Designing a minibinder against dihydrodipicolinate reductase

The target is a dihydrodipicolinate reductase from Pseudomonadota, and the sequence used here may be just one domain of it.

Target sequence: MPRIPSSGLAVTLAIFLGVLSRQSQAQEALSGDQVRALITGNTLQGSFMANPLTMVFYADGVVRGSIGMTGSDDGTWEIEDDNYCNQWVTYFSGVRRCYQWVRQGDGYLLKNVDSFRVRNIQGRIEKGKPKGY

The binding site is built mostly from loops. Target residues Phe48, Met49, Ala50 and Asn51 form one stretch, Gly68, Met69 and Thr70 another, and Thr90, Tyr91, Phe92 and Ser93 a third. A further loop carries Arg117, Val118 and Arg119, while strands supply Ile67 and Arg97. The surface thus mixes hydrophobic side chains with positive charges.

The binder is a helical miniprotein of 68 residues that meets this site mainly through helices 1 and 3.

Starting sequence: MKTEEEKQEELEKKMAELQKEFVKKVKGKKLTKAERKKILLEILDENDVEPSDDLVDEFLDMFPDKID

Computed backbone of the complex, before any changes:
């Protein structure tokens, strides 16, 4: 049974690589409580598909914002475990979308947790809300 | 050579640059998604931009049915 050492080493290496990868992403990602503390009452100014994006997060779970030349929209947001989820009245056909917030430089990357084909949002948090929101 | 992600980011940038033309053609009209898609694809074809169906759909879903 000479394969026992090789099988053990291969399994151990795969486990370590998988664990390190997930721990690295988790160390860069915000928890749900961190996201709630970061965004409540504040504004994300960023981009989506190379369009300027604004999202204003109200303490009552309302989000208001705009993307590029689409006009503006309202929606709801919530924290579900460690995911930020929102649902707009019109954007994205009103489909609920959930994101993991990941630190990226002096800002954040929002990575959709449901599909890698959904494009990321990126931006910076500004304290308070801009005029007109 | 460019990665697939870099190619997709370039397509997004080109589509965003064409957004003004798209908005101009759909503004004030209530159109189905299929009608908006046809308009977008014509604009993209005229400008030699060939995104995937998923990227086209993501762009379209970003907009409400009617843009005022």
């Amino acid at each position: 049974m000479p394969r026992i050492p090789s099988s053990g080493l291969a399994v151990t290496l795969a486990i370590f690589l998988g664990v390190l990868s997930r721990q690295s992403q988790a160390q860069e990602a915000l928890s749900g409580d961190q996201v709630r503390a970061l965004i409540t009452g504040n504004t994300l100014q960023g981009s989506f598909m190379a369009n300027p994006l604004t999202m204003v997060f109200y303490a009552d779970g309302v989000v208001r914002g705009s993307i590029g030349m689409t006009g503006s929209d309202d929606g709801t947001w919530e924290i579900e475990d460690d995911n930020y989820c929102n649902q707009w009245v019109t954007y994205f056909s009103g489909v609920r979308r959930c994101y993991q917030w990941v630190r990226q430089g002096d800002g954040y990357l929002l990575k959709n947790v449901d599909s890698f084909r959904v494009r990321n949002i990126q931006g910076r948090i500004e304290k308070g809300k801009p005029k007109g929101y | 050579m460019k990665t697939e992600e870099e190619k997709q980011e370039e397509l997004e940038k080109k589509m965003a640059e064409l957004q003004k033309e798209f908005v101009k053609k759909v503004k004030g009209k209530k159109l189905t998604k299929a009608e908006r898609k046809k308009i977008l694809l014509e604009i993209l074809d005229e400008n030699d931009v060939e995104p995937s169906d998923d990227l086209v759909d993501e762009f379209l879903d970003m907009f409400p049915d009617k843009i005022d």

All structures and changes in binding described here come from computation, and none has been measured. Each design is made from the template, meaning the best design so far, and is compared with it. The starting sequence is the first template.

Problem 1. Does E12D reduce the binder's affinity for the target?

Solution. Yes, predicted affinity falls sharply. Binder Glu12, in helix 1, rests against target Met49 and forms a salt bridge with target Arg119. Aspartate keeps both interactions, but binder Ala16 loses target Ala50, and binder Leu55 loses Arg119. Aspartate is one methylene shorter, so keeping the bridge may pull the surrounding interface out of place. The template is unchanged.

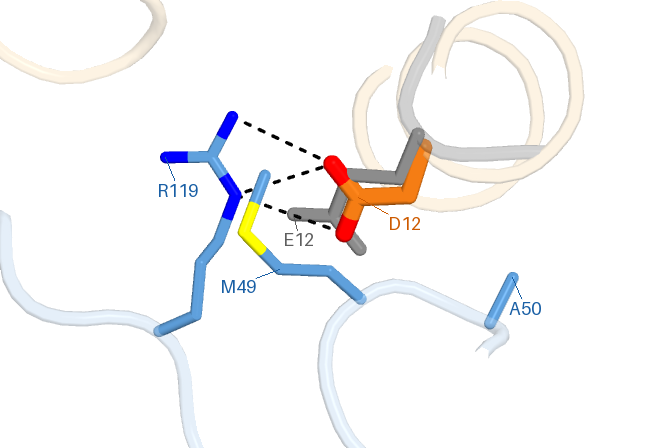
E12D beside target Met49, Ala50 and Arg119, with the old side chain in gray, the new one in orange and target residues in blue. These views use one predicted model apiece and draw its polar contacts as dashes; the description keeps to bonds found in a majority of the models.

Problem 2. What does F59Y do to binding?

Solution. It is predicted to strengthen binding. Binder Phe59, in helix 3, only grazes target Met49, whereas tyrosine settles against it. Binder Gln8 also gains a hydrogen bond to target Arg119. Aromatic rings pair well with methionine, so the fuller contact plausibly explains the gain. F59Y enters the template.

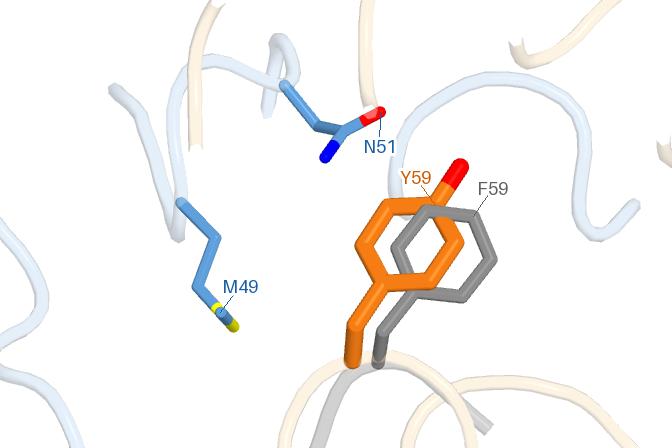
F59Y with target Met49 and Asn51.

Problem 3. Choose one label for E12D+M62I: beneficial, detrimental, or neutral.

Solution. Detrimental, with a large predicted loss. Binder Asp12 keeps target Met49 and the bridge to target Arg119, and now also lies against that arginine, while binder Gln8 loses its hydrogen bond to it. In helix 3, binder Met62 touches target Phe48, Asn51 and Phe92; isoleucine here touches target Phe48 and Ile67. Design 1 makes E12D the likelier cause, and M62I cannot be judged separately. Neither is kept.

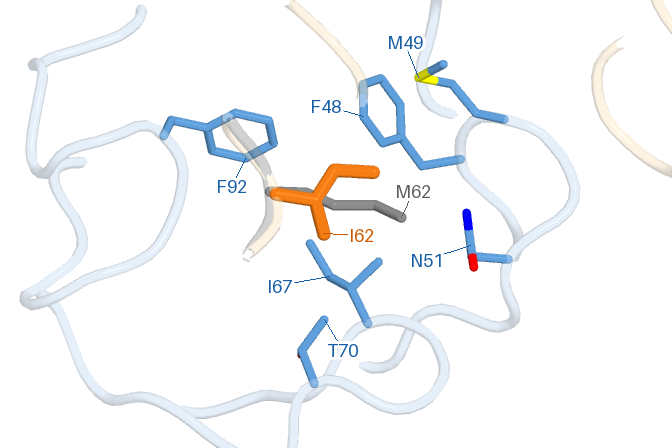
M62I with target Phe48, Met49, Asn51, Ile67, Thr70 and Phe92.

Problem 4. Does D61S+M62I reduce the binder's affinity for the target?

Solution. No, modelled affinity increases. In helix 3, binder Ser61 lies against target Phe92 and makes a backbone-to-backbone hydrogen bond with it, just as Asp61 does. Replacing binder Met62 with isoleucine gives up target Asn51, keeps Phe48 and Phe92, and adds target Ile67, Thr70 and Tyr91. Binder Gln8 loses its hydrogen bond to target Arg119. The branched side chain may fit this largely hydrophobic pocket better, though serine could also contribute. Both substitutions join F59Y in the template.

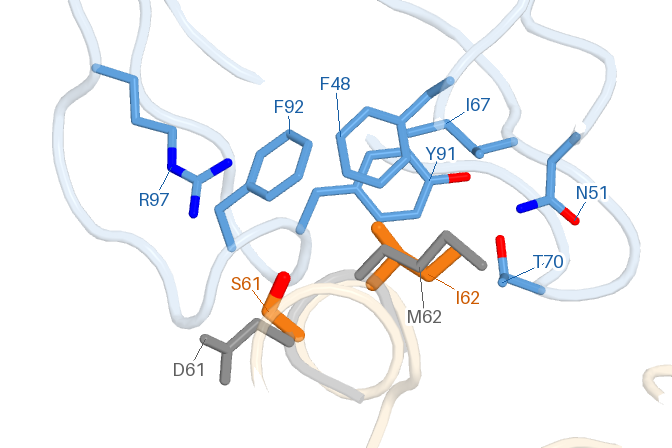
D61S+M62I with target Phe48, Asn51, Ile67, Thr70, Tyr91, Phe92 and Arg97.

Problem 5. What does E12D do to binding on this template?

Solution. It greatly weakens predicted binding. Like glutamate, binder Asp12 contacts target Met49 and bridges to Arg119. However, binder Glu5 loses its own bridge to Arg119, and binder Asp54 no longer lies against target Arg117. As in design 1, the shorter acid seems to hold its partners at the expense of other contacts. The template keeps Glu12.

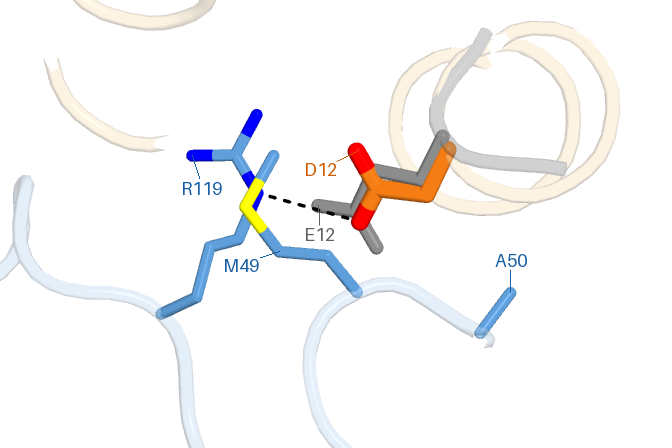
E12D with target Met49, Ala50 and Arg119.

Problem 6. Choose one label for E12D+K20P+I62M: beneficial, detrimental, or neutral.

Solution. Detrimental, as computed. In helix 1, binder Asp12 keeps the partners of glutamate, and Pro20 touches target Met69 as lysine does. Binder Met62 retains target Phe48 and Ile67 but exchanges Thr70, Tyr91 and Phe92 for Asn51. Binder Glu5 and Leu55 lose target Arg119, and binder Glu58 loses target Val118. Any of the substitutions could contribute, and the contacts do not explain why the loss is milder than with E12D alone. The template stands.

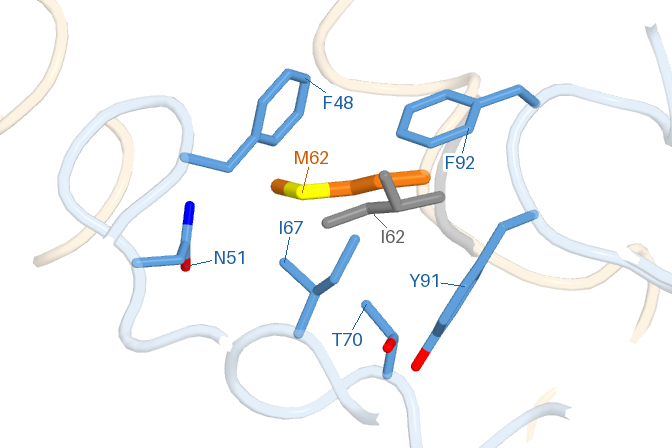
I62M with target Phe48, Asn51, Ile67, Thr70, Tyr91 and Phe92.

Problem 7. Does K33Q+D54E reduce the binder's affinity for the target?

Solution. Yes, affinity is expected to decrease. Binder Lys33, in helix 2, just brushes target Ser93, and glutamine makes no lasting contact. In helix 3, binder Glu54 preserves the salt bridge from Asp54 to target Arg117 but loses the close packing against it. The longer acid may fit less snugly, although the effect of removing the lysine cannot be separated out. Neither is carried forward.

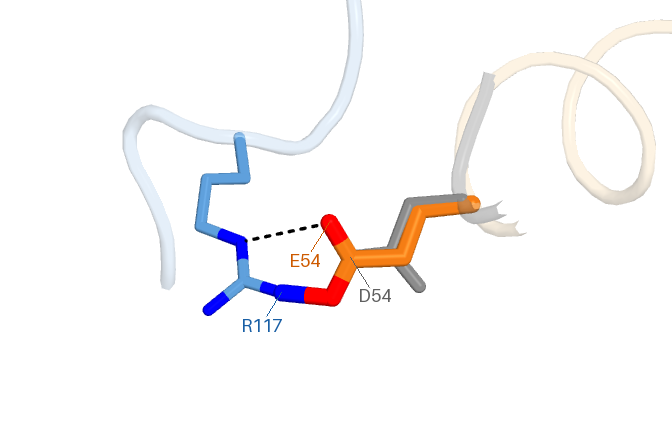
D54E with target Arg117.

Problem 8. What does A16H+S61D do to binding?

Solution. It weakens modelled binding. In helix 1, binder His16 keeps alanine's contact with target Ala50 and adds a hydrogen bond to target Asn51. Binder Asp61 meets target Phe92 as serine does. Elsewhere, binder Val23, Asp54 and Ile62 lose their packing against target Met69, Arg117 and Tyr91, respectively. The bulk of histidine or the restored charge may cost more than the new hydrogen bond repays. The template is unchanged.

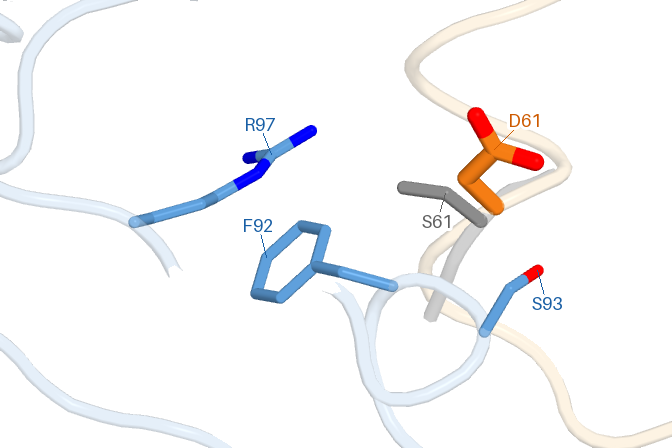
S61D with target Phe92, Ser93 and Arg97.

Problem 9. Choose one label for V23A: beneficial, detrimental, or neutral.

Solution. Detrimental, according to the prediction. Binder Val23, in helix 1, leans on target Met69, and alanine has no stable contact there. Binder Gln8 gains a hydrogen bond to target Arg119, while binder Ile62 loses target Tyr91. Alanine is probably too small to cover the hydrophobic methionine. Val23 stays.

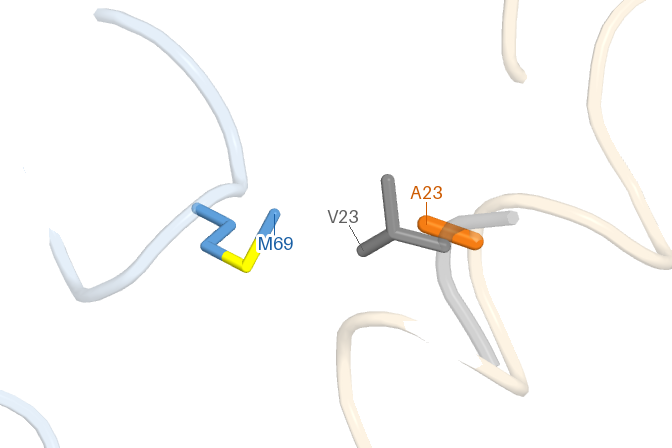
V23A with target Met69.

Problem 10. Does E58D reduce the binder's affinity for the target?

Solution. Yes, computed affinity drops steeply. Binder Glu58, in helix 3, lies among target Phe48, Met49, Val118 and Arg119, forms a salt bridge with target Arg97, and hydrogen bonds to the Arg119 backbone. Aspartate retains only Met49 and the backbone bond, and binder Ile62 loses target Tyr91. The charge is the same, so the loss points to reach: glutamate appears long enough to cross the hydrophobic residues and meet Arg97. The template keeps Glu58.

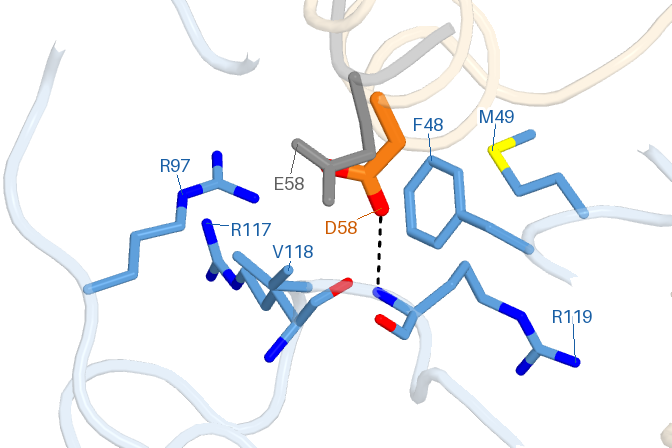
E58D with target Phe48, Met49, Arg97, Arg117, Val118 and Arg119.

Problem 11. What does D54Y+E58R do to binding?

Solution. It is predicted to weaken binding severely. In the template, binder Asp54 and Glu58 in helix 3 pair with target Arg117 and Arg97, respectively. The variant cannot be placed reliably on the target, so its contacts are unknown. Removing both acids and bringing a positive charge toward these arginines would plausibly replace attraction with repulsion. Neither substitution is kept.

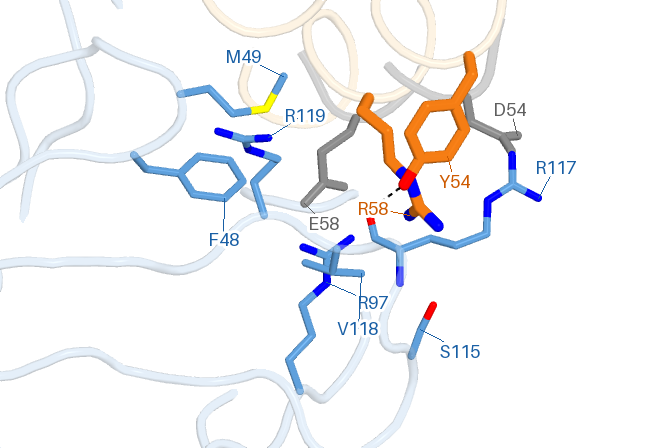
D54Y+E58R with target Phe48, Met49, Arg97, Ser115, Arg117, Val118 and Arg119.

Problem 12. Choose one label for Q8E: beneficial, detrimental, or neutral.

Solution. Neutral, with predicted binding about the same. Binder Gln8, in helix 1, rests against target Arg119, and glutamate turns that contact into a salt bridge. Binder Glu58 meanwhile loses target Val118. Arg119 already has acidic partners, so another may add little beyond the cost of shedding water. The template keeps Gln8.

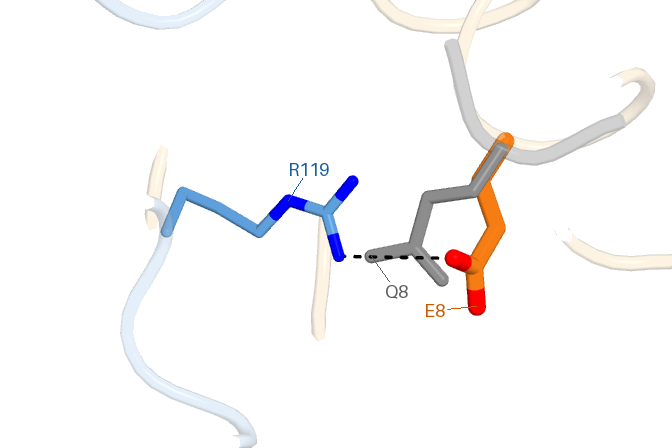
Q8E with target Arg119.

Problem 13. Does Q19N+V23L+E58L reduce the binder's affinity for the target?

Solution. Yes, predicted affinity decreases greatly. Binder Gln19, in helix 1, touches target Met69 and hydrogen bonds to its backbone and to target Asn51; asparagine bonds to the target Met49 backbone instead. Binder Leu23 leaves Met69 and only skims target Thr70. Binder Leu58 keeps the packing partners of glutamate and adds target Phe92, but cannot form its salt bridge or hydrogen bond.

The whole binder shifts: its Met15 and Ile67 gain target Met49 and Thr70, while its Glu5, Glu12 and Ala16 lose target Arg119, Met49 and Ala50, respectively. The lost polar bonds may be what holds the helices in register, but no single substitution can be blamed. The template stands.

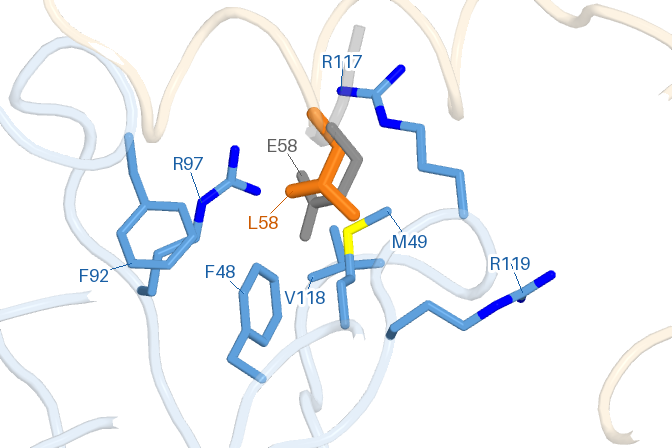
E58L with target Phe48, Met49, Phe92, Arg97, Arg117, Val118 and Arg119.

Problem 14. What does A16G+K20E+I62H do to binding?

Solution. It weakens computed binding by a wide margin. Binder Gly16 loses alanine's contact with target Ala50, while binder Glu20 still touches target Met69. Binder His62 keeps target Phe48, Ile67 and Phe92 but gives up Thr70 and Tyr91. Binder Pro64 picks up Thr70, and binder Gln8 trades packing for a hydrogen bond with target Arg119. Glycine may loosen helix 1, and polar histidine may suit the pocket poorly. None is carried forward.

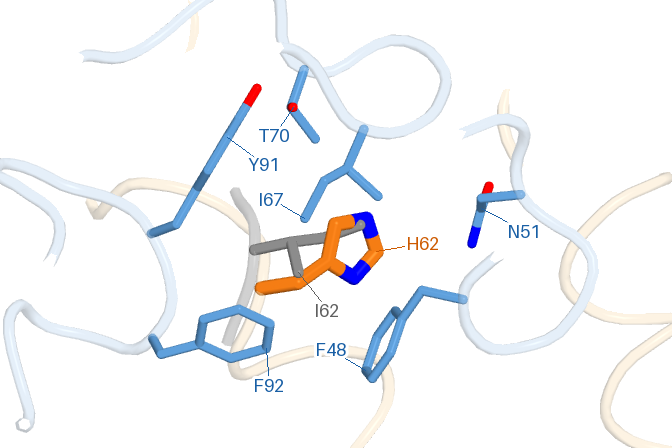
I62H with target Phe48, Asn51, Ile67, Thr70, Tyr91 and Phe92.

Problem 15. Choose one label for E12K+P64V: beneficial, detrimental, or neutral.

Solution. Strongly detrimental in the prediction. In the template, binder Glu12 meets target Met49 and Arg119, and binder Pro64, in the loop after helix 3, touches target Thr90. No trustworthy bound arrangement emerges for the variant. Lysine probably repels Arg119, and losing proline may also reshape the loop. The template is unchanged.

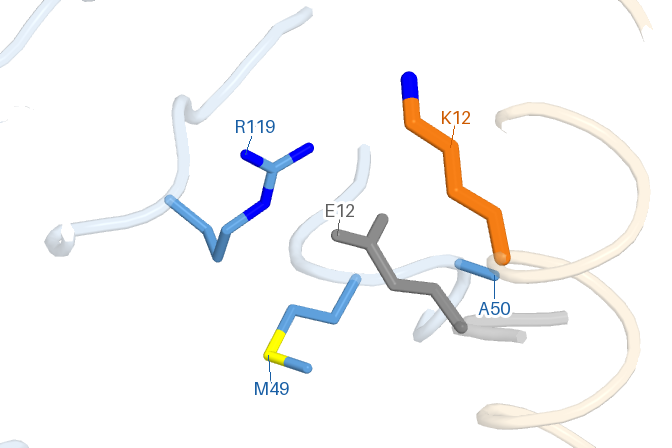
E12K with target Met49, Ala50 and Arg119, the variant overlaid on the template's pose.

Problem 16. Does V23I reduce the binder's affinity for the target?

Solution. No, modelled affinity stays about steady. Binder Ile23 covers target Met69 as valine does. Binder Gln8 gains a hydrogen bond to target Arg119, and binder Ile62 loses target Tyr91. The same side effects accompany V23A, which suggests that the Met69 contact is what separates the two outcomes. The template keeps Val23.

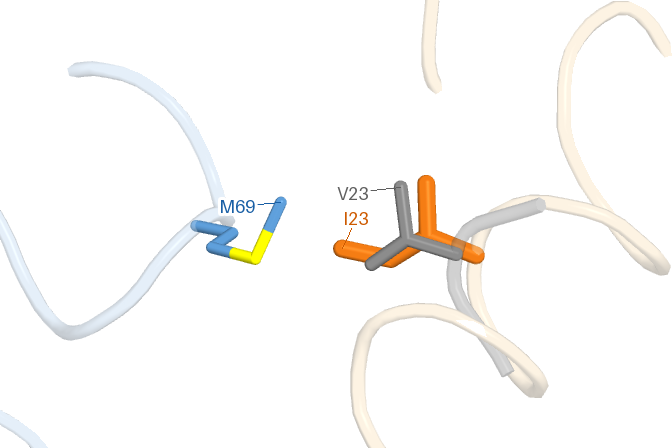
V23I with target Met69.

Problem 17. What does K7Q+K20P+I67F do to binding?

Solution. It strengthens predicted binding. Binder position 7, in helix 1, makes no lasting target contact as lysine or glutamine, and binder Pro20 retains lysine's contact with target Met69. In the terminal loop, binder Ile67 only grazes Met69, whereas phenylalanine lies against target Thr70. Binder Ile62 loses target Tyr91. The new aromatic contact is a plausible source of the gain, but no substitution is isolated. Proline usually strains a helix and also appears in design 6, so its own value is unclear. All three enter the template.

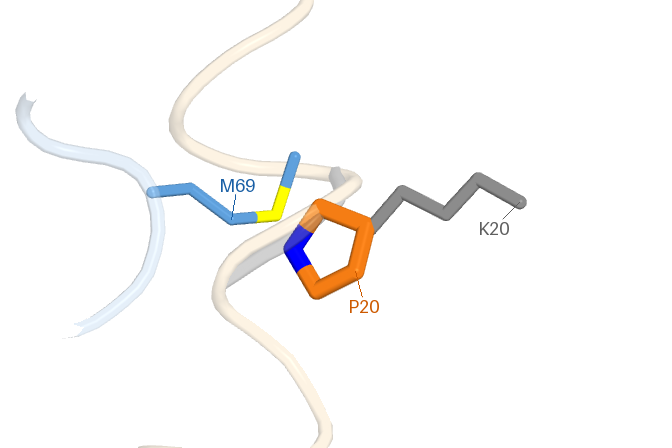
K20P with target Met69.

Design 17 is the best overall. It carries K7Q+K20P+F59Y+D61S+M62I+I67F, its interface is modelled with confidence, and it is predicted to bind far better than the starting design.

Final sequence: MKTEEEQQEELEKKMAELQPEFVKKVKGKKLTKAERKKILLEILDENDVEPSDDLVDEYLSIFPDKFD

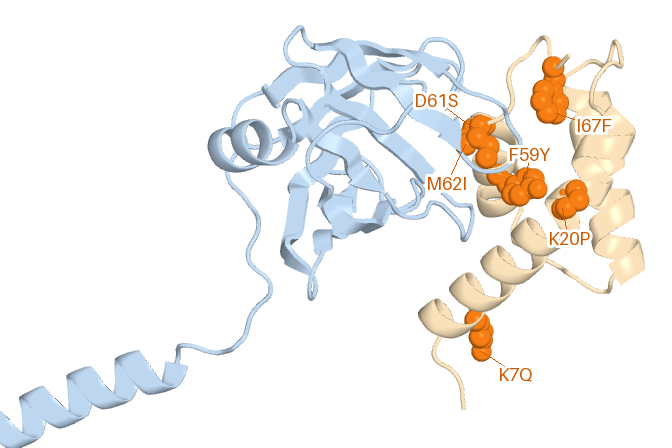
The final complex, with the target in pale blue, the binder in pale orange and the side chains that differ from the start as orange spheres.

For this target, the predictions favor acids of the right length facing the arginines. Binder Glu12 pairs with target Arg119, and binder Glu58 with target Arg97 and the Arg119 backbone; even aspartate is costly at either position. Binder Asp54 remains beside target Arg117, and binder Gln19 bonds to target Asn51 and the Met69 backbone, though both are changed only in combinations. An extra acid at binder position 8 brings no clear gain.

The predictions also favor close packing around those polar bonds: tyrosine at binder position 59 against target Met49, and valine or isoleucine at position 23 against target Met69. Less directly, combined substitutions support binder Ile62 in the pocket around target Phe48 and Phe92, binder Ser61 beside it, binder Ala16 against target Ala50, and binder Phe67 against target Thr70. They disfavor shortening, removing or reversing the charge of the key glutamates and trimming position 23 to alanine, and, more tentatively, glycine or histidine at position 16 and histidine at position 62.